# A minibinder against a polysaccharide deacetylase family protein

The target is a polysaccharide deacetylase family protein from the Bacteroidota/Chlorobiota group.

Target sequence: MAIVFTGDEFADGGGHIIKTLEKHHLKASFFLTGNFYAKPAFRKLILKLKAGNHYLGAHSDKHLLYCDWTKRDSLLVTEKTFQNDLLANYKKMSALGIGKNAAKYFLPPYEWYNDTIASWTSKNSLTLINFSPGTRTAADYTTPSMKGYKTSEEIFDSILKLEAGSTSGLNGFIMLLHLGTDPARKDKFYFQLDNLLNFLREKGYEPVKINELLD

Starting binder sequence: MKEFLELFSGDVLDVEIKIEMFEVVIEMYEKKKKENGSDADKDMLEKIKKIKKYAEENGYLTLEIIKKFMQ

Structure prediction before any mutation:
């Protein structure tokens, strides 16, 4: 299985996540927007991730919505806009010494795409990936004012329930978390990371980098 | 040594990015030294500090200069 973190606007979990992964001797994967890579306030965190030998990948430059939420086959971007955004993301990564050859996995913004987006990703010599369904970990960004708000306890329980109820457990599972979240969320799920990693080890899982899972 | 030099490989990096990377690496070695640092780790930390100082004073840093400090 692999744990992946996405990042765009916020990075408040970065220090805690790095420290917890080091405690457990684990590496994770981080898919960051060009907005994130270009932000001077986030540079030290990115360099720590690089020096710690975590996987660093692309999450688009501007966190674009590629497809309509209601009509998924309806594109909201042209091929040219998609390609220019992707090139800009990798240009900002290259400025920090992260080459495209070391970062071939691409996680789409909003985790939302269609077959045309997958085809355009492949045309740019990238492999589109997404998280595995069945847990509520992707809701770790939600705030109490949101209709779909999930507490960290509810998110953790969803992981336990999937693992116990699935015949495959978490084998080959790609678990998505957010690197940082809106300050209005006080109940940060990344504070449960130590408990999560202990649970995974107890059950016999060893999280690996996304390239070690998929290559 | 080879793993350390790989942190600075790739496209042209601004000297400010190189200095920040050295700051990160110094922090990692300082932590390692406190826990159970070897003589080799102490020697490496001293070299990295000298390389960072060189880059700050001169406003540039090349792989050849890094290699000279690592000898």
């Amino acid at each position: 299985m692999a744990i992946v973190f996405t990042g765009d606007e916020f990075a408040d979990g970065g220090g805690h996540i790095i420290k917890t992964l080091e405690k457990h001797h684990l590496k994770a994967s981080f898919f960051l927007t060009g907005n994130f890579y270009a932000k001077p306030a986030f540079r030290k965190l990115i360099l720590k991730l690089k020096a710690g030998n975590h996987y660093l990948g692309a999450h688009s430059d501007k966190h674009l919505l590629y497809c309509d939420w209601t009509k998924r086959d309806s594109l909201l971007v042209t091929e040219k806009t998609f390609q220019n955004d992707l090139l800009a993301n990798y240009k900002k990564m290259s400025a920090l010494g992260i080459g495209k050859n070391a970062a071939k996995y691409f996680l789409p913004p909003y985790e939302w795409y269609n077959d045309t987006i997958a085809s355009w990703t492949s045309k740019n010599s990238l492999t589109l990936i997404n998280f595995s369904p069945g847990t509520r970990t992707a809701a770790d960004y939600t705030t109490p004012s949101m209709k779909g708000y999930k507490t960290s306890e509810e998110i953790f329980d969803s992981i336990l329930k999937l693992e116990a109820g699935s015949t495959s457990g978490l084998n080959g599972f790609i678990m998505l978390l957010h690197l940082g979240t809106d300050p209005a969320r006080k109940d940060k799920f990344y504070f449960q990371l130590d408990n999560l990693l202990n649970f995974l080890r107890e059950k016999g899982y060893e999280p690996v980098k996304i390239n070690e899972l998929l290559d | 040594m080879k793993e350390f030099l790989e942190l600075f490989s790739g496209d042209v990096l601004d000297v400010e990015i190189k200095i920040e990377m050295f700051e990160v690496v110094i922090e990692m070695y300082e932590k390692k030294k406190k826990e159970n640092g070897s003589d080799a780790d102490k020697d490496m930390l001293e070299k990295i500090k000298k390389i960072k100082k060189y880059a700050e004073e001169n406003g540039y840093l090349t792989l050849e200069i890094i290699k000279k400090f690592m000898q």

All structures and effects on binding described here are computed predictions, not measurements.

## The loop and the middle of helix 2

Against the target, V12D makes for a better predicted binder. Neither valine nor aspartate holds a lasting contact from this position in the binder's loop, although binder Leu7 gains one with target Ala51. A charged side chain may suit an exposed loop better, but the local contacts do not explain the gain. The mutant becomes the working design.

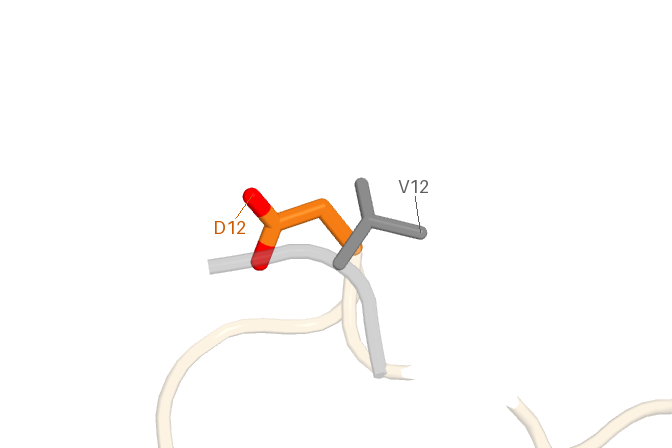
The V12D site, with the old side chain gray and the new one orange; target residues, blue in close-ups, are too distant to appear. Here and below, any dashes link polar atoms that lie close in one sampled model; the text goes by what most predictions agree on, which may be fewer bonds.

Carrying V24M, the binder is predicted to be severely impaired in binding. Val24, on helix 2, rests against target Leu47 and Lys48, whereas the methionine mutant cannot be placed reliably on the target. Both side chains are hydrophobic, which suggests that methionine is too long for the site. Val24 stays.

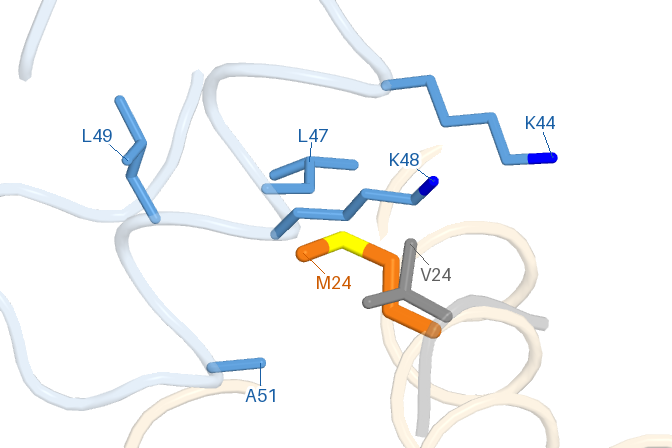
V24M overlaid on the working design's pose, near target Lys44, Leu47, Lys48 and Ala51.

With D11G/M21L, the binder is expected to bind more avidly. Leu21, on helix 2, keeps methionine's contacts with target Leu47 and Lys50. In the loop, Gly11 grazes target Ser94 and Gly97 to Gly99, where Asp11 had no lasting contact, and binder Asp12 now hydrogen-bonds to Ser94, partly backbone to backbone. Glycine may let the loop settle closer, and leucine may fill its site with less flexibility to lose, but their contributions cannot be separated. Both are carried forward.

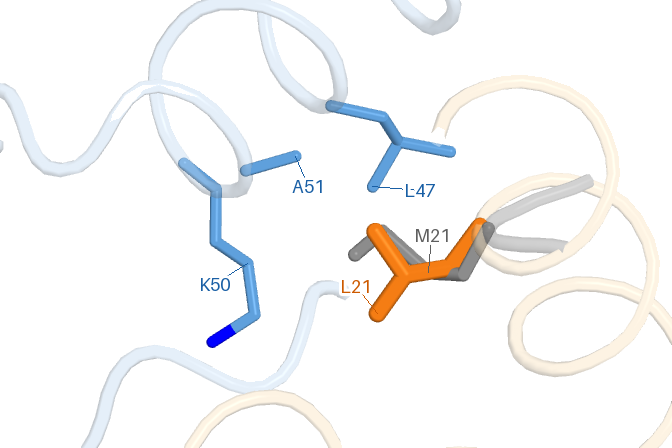
M21L beside target Leu47, Lys50 and Ala51.

E20Y/V24Y makes for a far worse binder in the predictions. On helix 2, Glu20 forms a salt bridge with target Arg43, and Val24 meets target Leu47 and Lys48. With tyrosines in their place, no credible complex emerges. Crowding at position 24 would agree with the methionine result, though the lost charge may also matter. The pair is dropped.

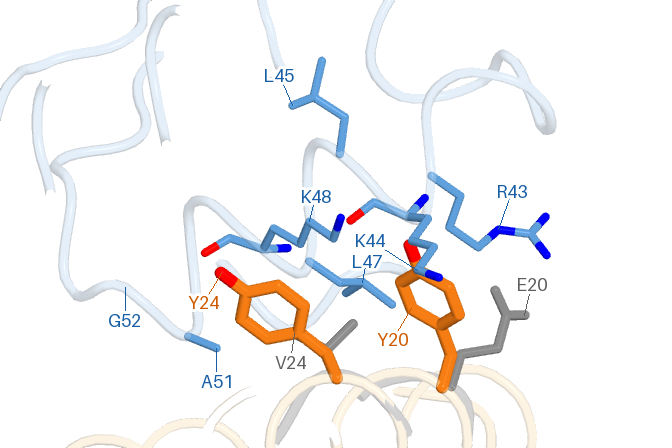
E20Y/V24Y overlaid on the working design's pose, near target Arg43, Lys44, Leu47 and Lys48.

## Helix 1

Carrying K2Q, the binder is essentially unchanged in predicted binding. Neither lysine nor glutamine engages the target from the start of helix 1, so the charge there appears unimportant. The working design keeps Lys2.

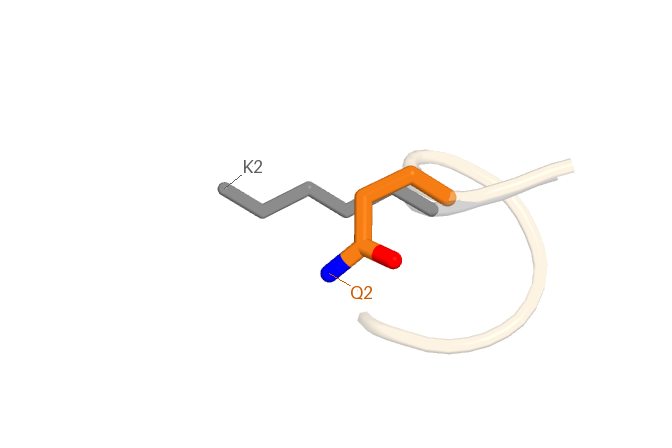
The K2Q site, with no target residue near enough to draw.

With L7M, the binder is expected to bind less avidly. Leu7 makes a backbone hydrogen bond to target Lys50 and lies against both that residue and Ala51. Methionine preserves the hydrogen bond and the Ala51 contact but loses the packing with Lys50. Branched leucine probably fits this surface more closely, and it is retained.

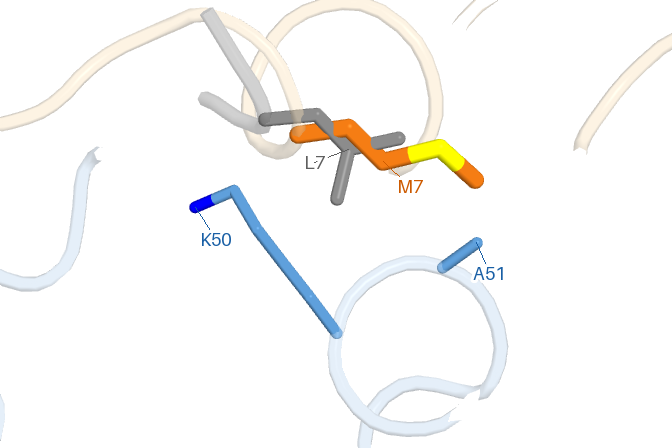
L7M beside target Lys50 and Ala51.

## Polar and hydrophobic contacts of the loop and helix 2

D12M/V24Y makes for a much worse predicted binder. It replaces the loop aspartate bonded to target Ser94 and the valine against target Leu47 and Lys48, and the mutant finds no dependable binding position. Bulk at position 24 could be enough to explain this, so the cost of Met12 is unknown. Neither mutation is kept.

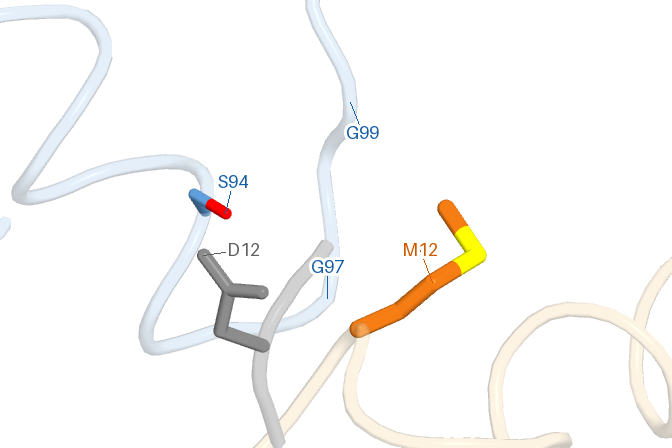
D12M overlaid on the working design's pose, near target Ser94, Gly97 and Gly99.

Carrying L21K, the binder is greatly impaired in modelled binding. Leu21 sits against target Leu47 and Lys50, and with lysine there the complex is no longer well defined. The likely cause is a positive charge forced into a hydrophobic contact, next to a target lysine of like charge. Leu21 remains.

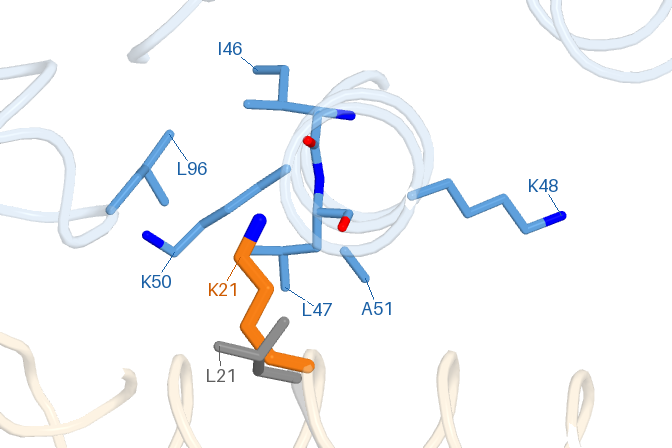
L21K overlaid on the working design's pose, near target Leu47, Lys50, Ala51 and Leu96.

With D12E/K31D, the binder is predicted to bind less avidly. The longer Glu12 loses the hydrogen bonds to target Ser94 despite keeping the charge. On helix 2, Asp31 gives up the salt bridge from Lys31 to target Glu22, as expected when a base becomes an acid. Binder Leu21 also loses touch with target Lys50. Any of these losses could contribute, and the mutant is set aside.

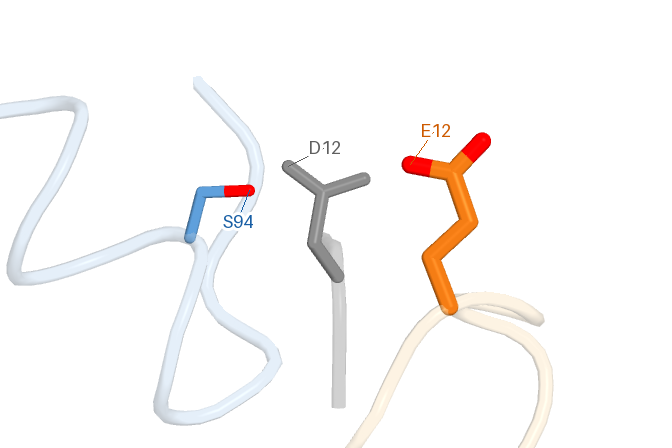
D12E near target Ser94.

L13A/E27V makes for a far poorer binder by computation. Leu13 in the loop lies against target Leu96 and Gly97, while Glu27 on helix 2 pairs with target Lys44. The mutant, which has no trustworthy docked arrangement, shortens the first side chain and removes the charge of the second. Either change could be responsible, and neither is adopted.

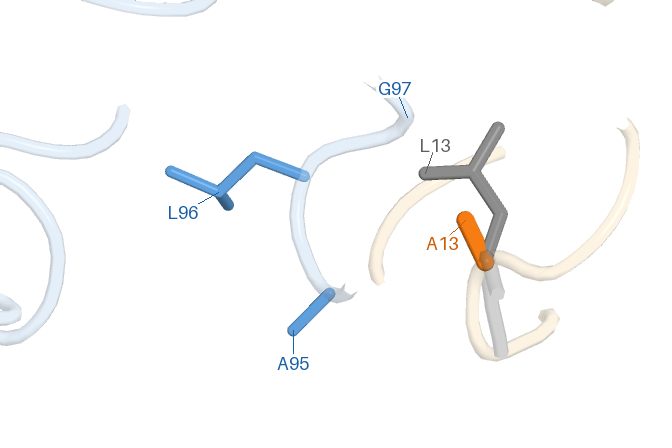
L13A overlaid on the working design's pose, near target Ala95, Leu96 and Gly97.

Carrying L13M, the binder is greatly improved in predicted binding. Met13 touches the same target residues as leucine, Leu96 and Gly97, so no new partner accounts for the gain. Its longer, more flexible side chain may mould better to the spot where the target's helix turns into a loop. Met13 joins the working design.

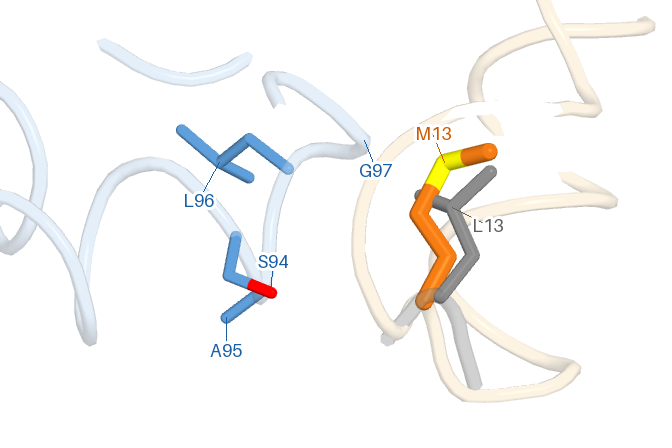
L13M beside target Ser94, Ala95, Leu96 and Gly97.

## Helix 2 and its surroundings

With I17L/V24R, the binder is expected to bind far less avidly. Ile17 contacts target Arg43 and Leu96, and Val24 contacts target Leu47 and Lys48, but the mutant's placement is uncertain. Arginine plausibly brings both excess bulk and repulsion to this basic stretch of the target, although Leu17 may share the blame. Both are discarded.

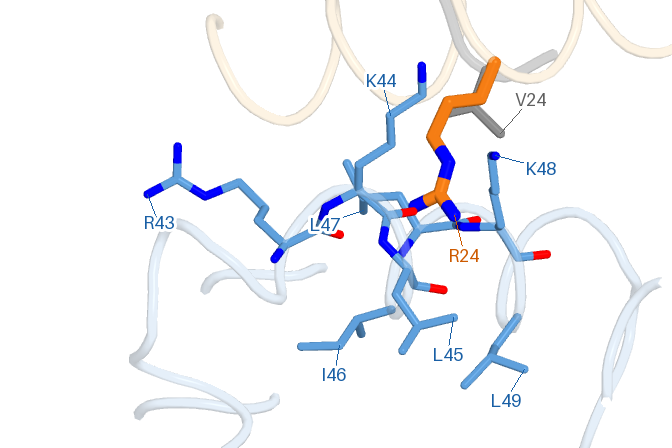
V24R overlaid on the working design's pose, near target Arg43, Lys44, Leu47 and Lys48.

I17V/V25I leaves predicted binding about the same. The shorter Val17 keeps the contact with target Leu96 but no longer reaches Arg43, while Ile25, like valine before it, only brushes target Ala51. The lost contact seems dispensable, unless the second mutation offsets it. The working design stands.

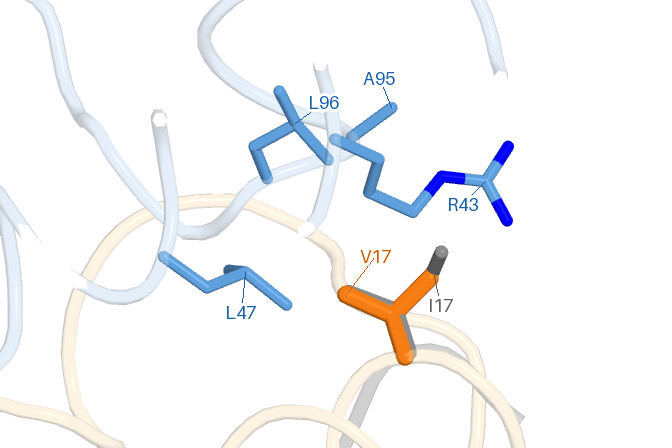
I17V beside target Arg43, Leu47, Ala95 and Leu96.

Carrying F22L/K33V, the binder is improved in computed binding. Both positions are on helix 2, and neither holds a contact with the target before or after, so the interface offers no explanation. An indirect effect on the binder's own fold is possible. The mutations are carried forward together.

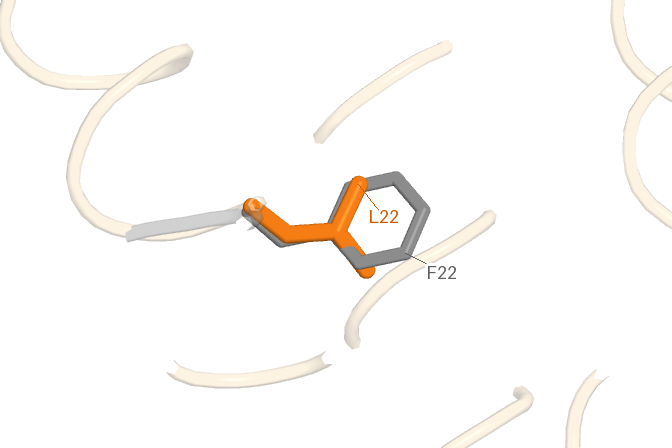
The F22L site, with no target residue near enough to draw.

With E20L/A40E, the binder is predicted to bind much as before. Leu20 trades the salt bridge to target Arg43 for nonpolar contact with Arg43 and Leu47. Binder Ile17 now also reaches Leu47, and binder Val24 reaches target Lys44. Position 40, on helix 3, engages the target in neither form. The added packing may balance the lost ion pair, and the mutant is not taken up.

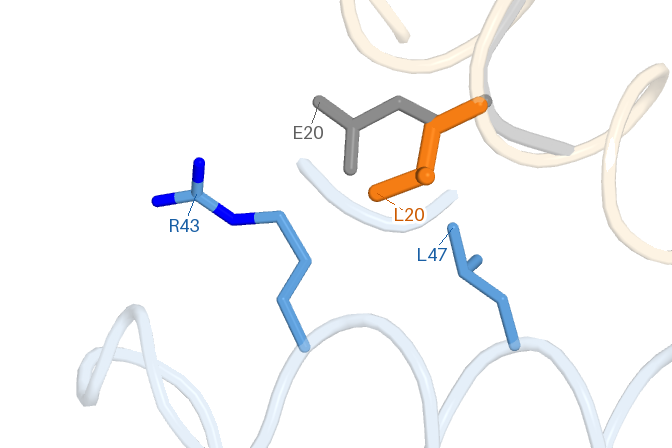
E20L beside target Arg43 and Leu47.

D12N/V24K makes for a far worse modelled binder. It neutralizes the aspartate bonded to target Ser94 and puts a long, positive side chain where valine meets target Leu47 and Lys48. No convincing complex results. Lysine's size and charge are the likelier cause, given the other mutants at position 24, but the effect of Asn12 is not isolated. Neither is retained.

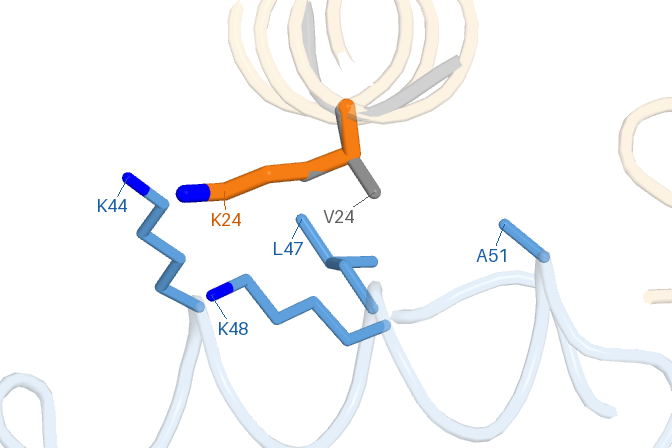
V24K overlaid on the working design's pose, near target Lys44, Leu47, Lys48 and Ala51.

Carrying I17V/V25L, the binder is about level with the working design in predicted binding. Val17 again keeps target Leu96 and loses Arg43, while Leu25 turns a glancing touch on target Ala51 into a full contact. The changes may cancel, or each may matter little. They are not carried forward.

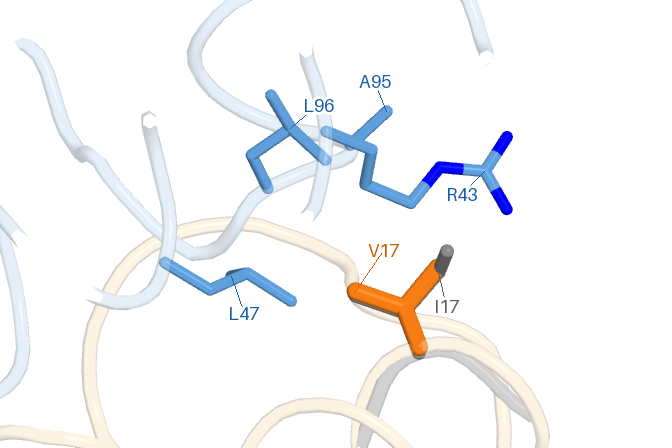
I17V with target Arg43, Leu47, Ala95 and Leu96 around it.

## The interface as a whole

The best design overall is the one reached with F22L/K33V. It carries D11G/V12D/L13M/M21L/F22L/K33V, has a confidently modelled interface, and is predicted to bind far better than the starting binder.

Final binder sequence: MKEFLELFSGGDMDVEIKIELLEVVIEMYEKKVKENGSDADKDMLEKIKKIKKYAEENGYLTLEIIKKFMQ

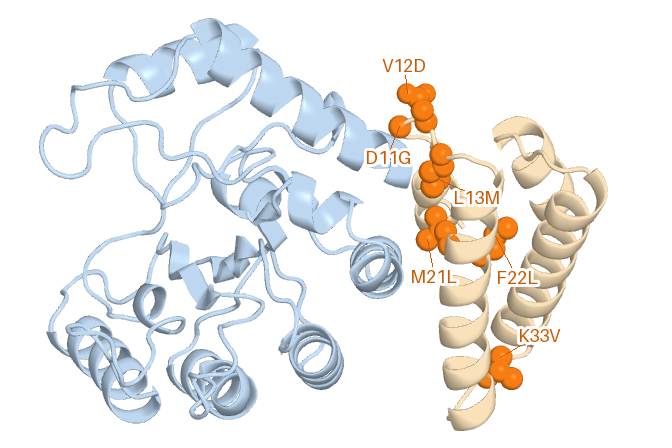
The final complex, with the target pale blue, the binder pale orange and the side chains that differ from the start as orange spheres.

The predictions favor compact hydrophobic side chains against the target helix bearing Leu47, Lys48, Lys50 and Ala51. The binder supplies Leu21 and Val24 at the centre, supported by Leu7, Ile17 and Met28, and leucine is preferred to methionine at position 7. In the binder's loop, they favor methionine at 13 against target Leu96 and Gly97, and aspartate at 12, which bonds to target Ser94 in designs that also carry Gly11 and Leu21.

Around this core, binder Glu20, Glu27 and Lys31 pair with target Arg43, Lys44 and Glu22, respectively. Position 20 appears to accept leucine as well. The other two charges are best kept, although the evidence comes only from double mutants. Valine at 17 is tolerated alongside isoleucine or leucine at 25.

The predictions argue most strongly against lysine at binder position 21 and against larger side chains at 24, where every mutant bearing methionine, tyrosine, arginine or lysine fares far worse. They also discourage trimming position 13 to alanine while removing the acid at 27.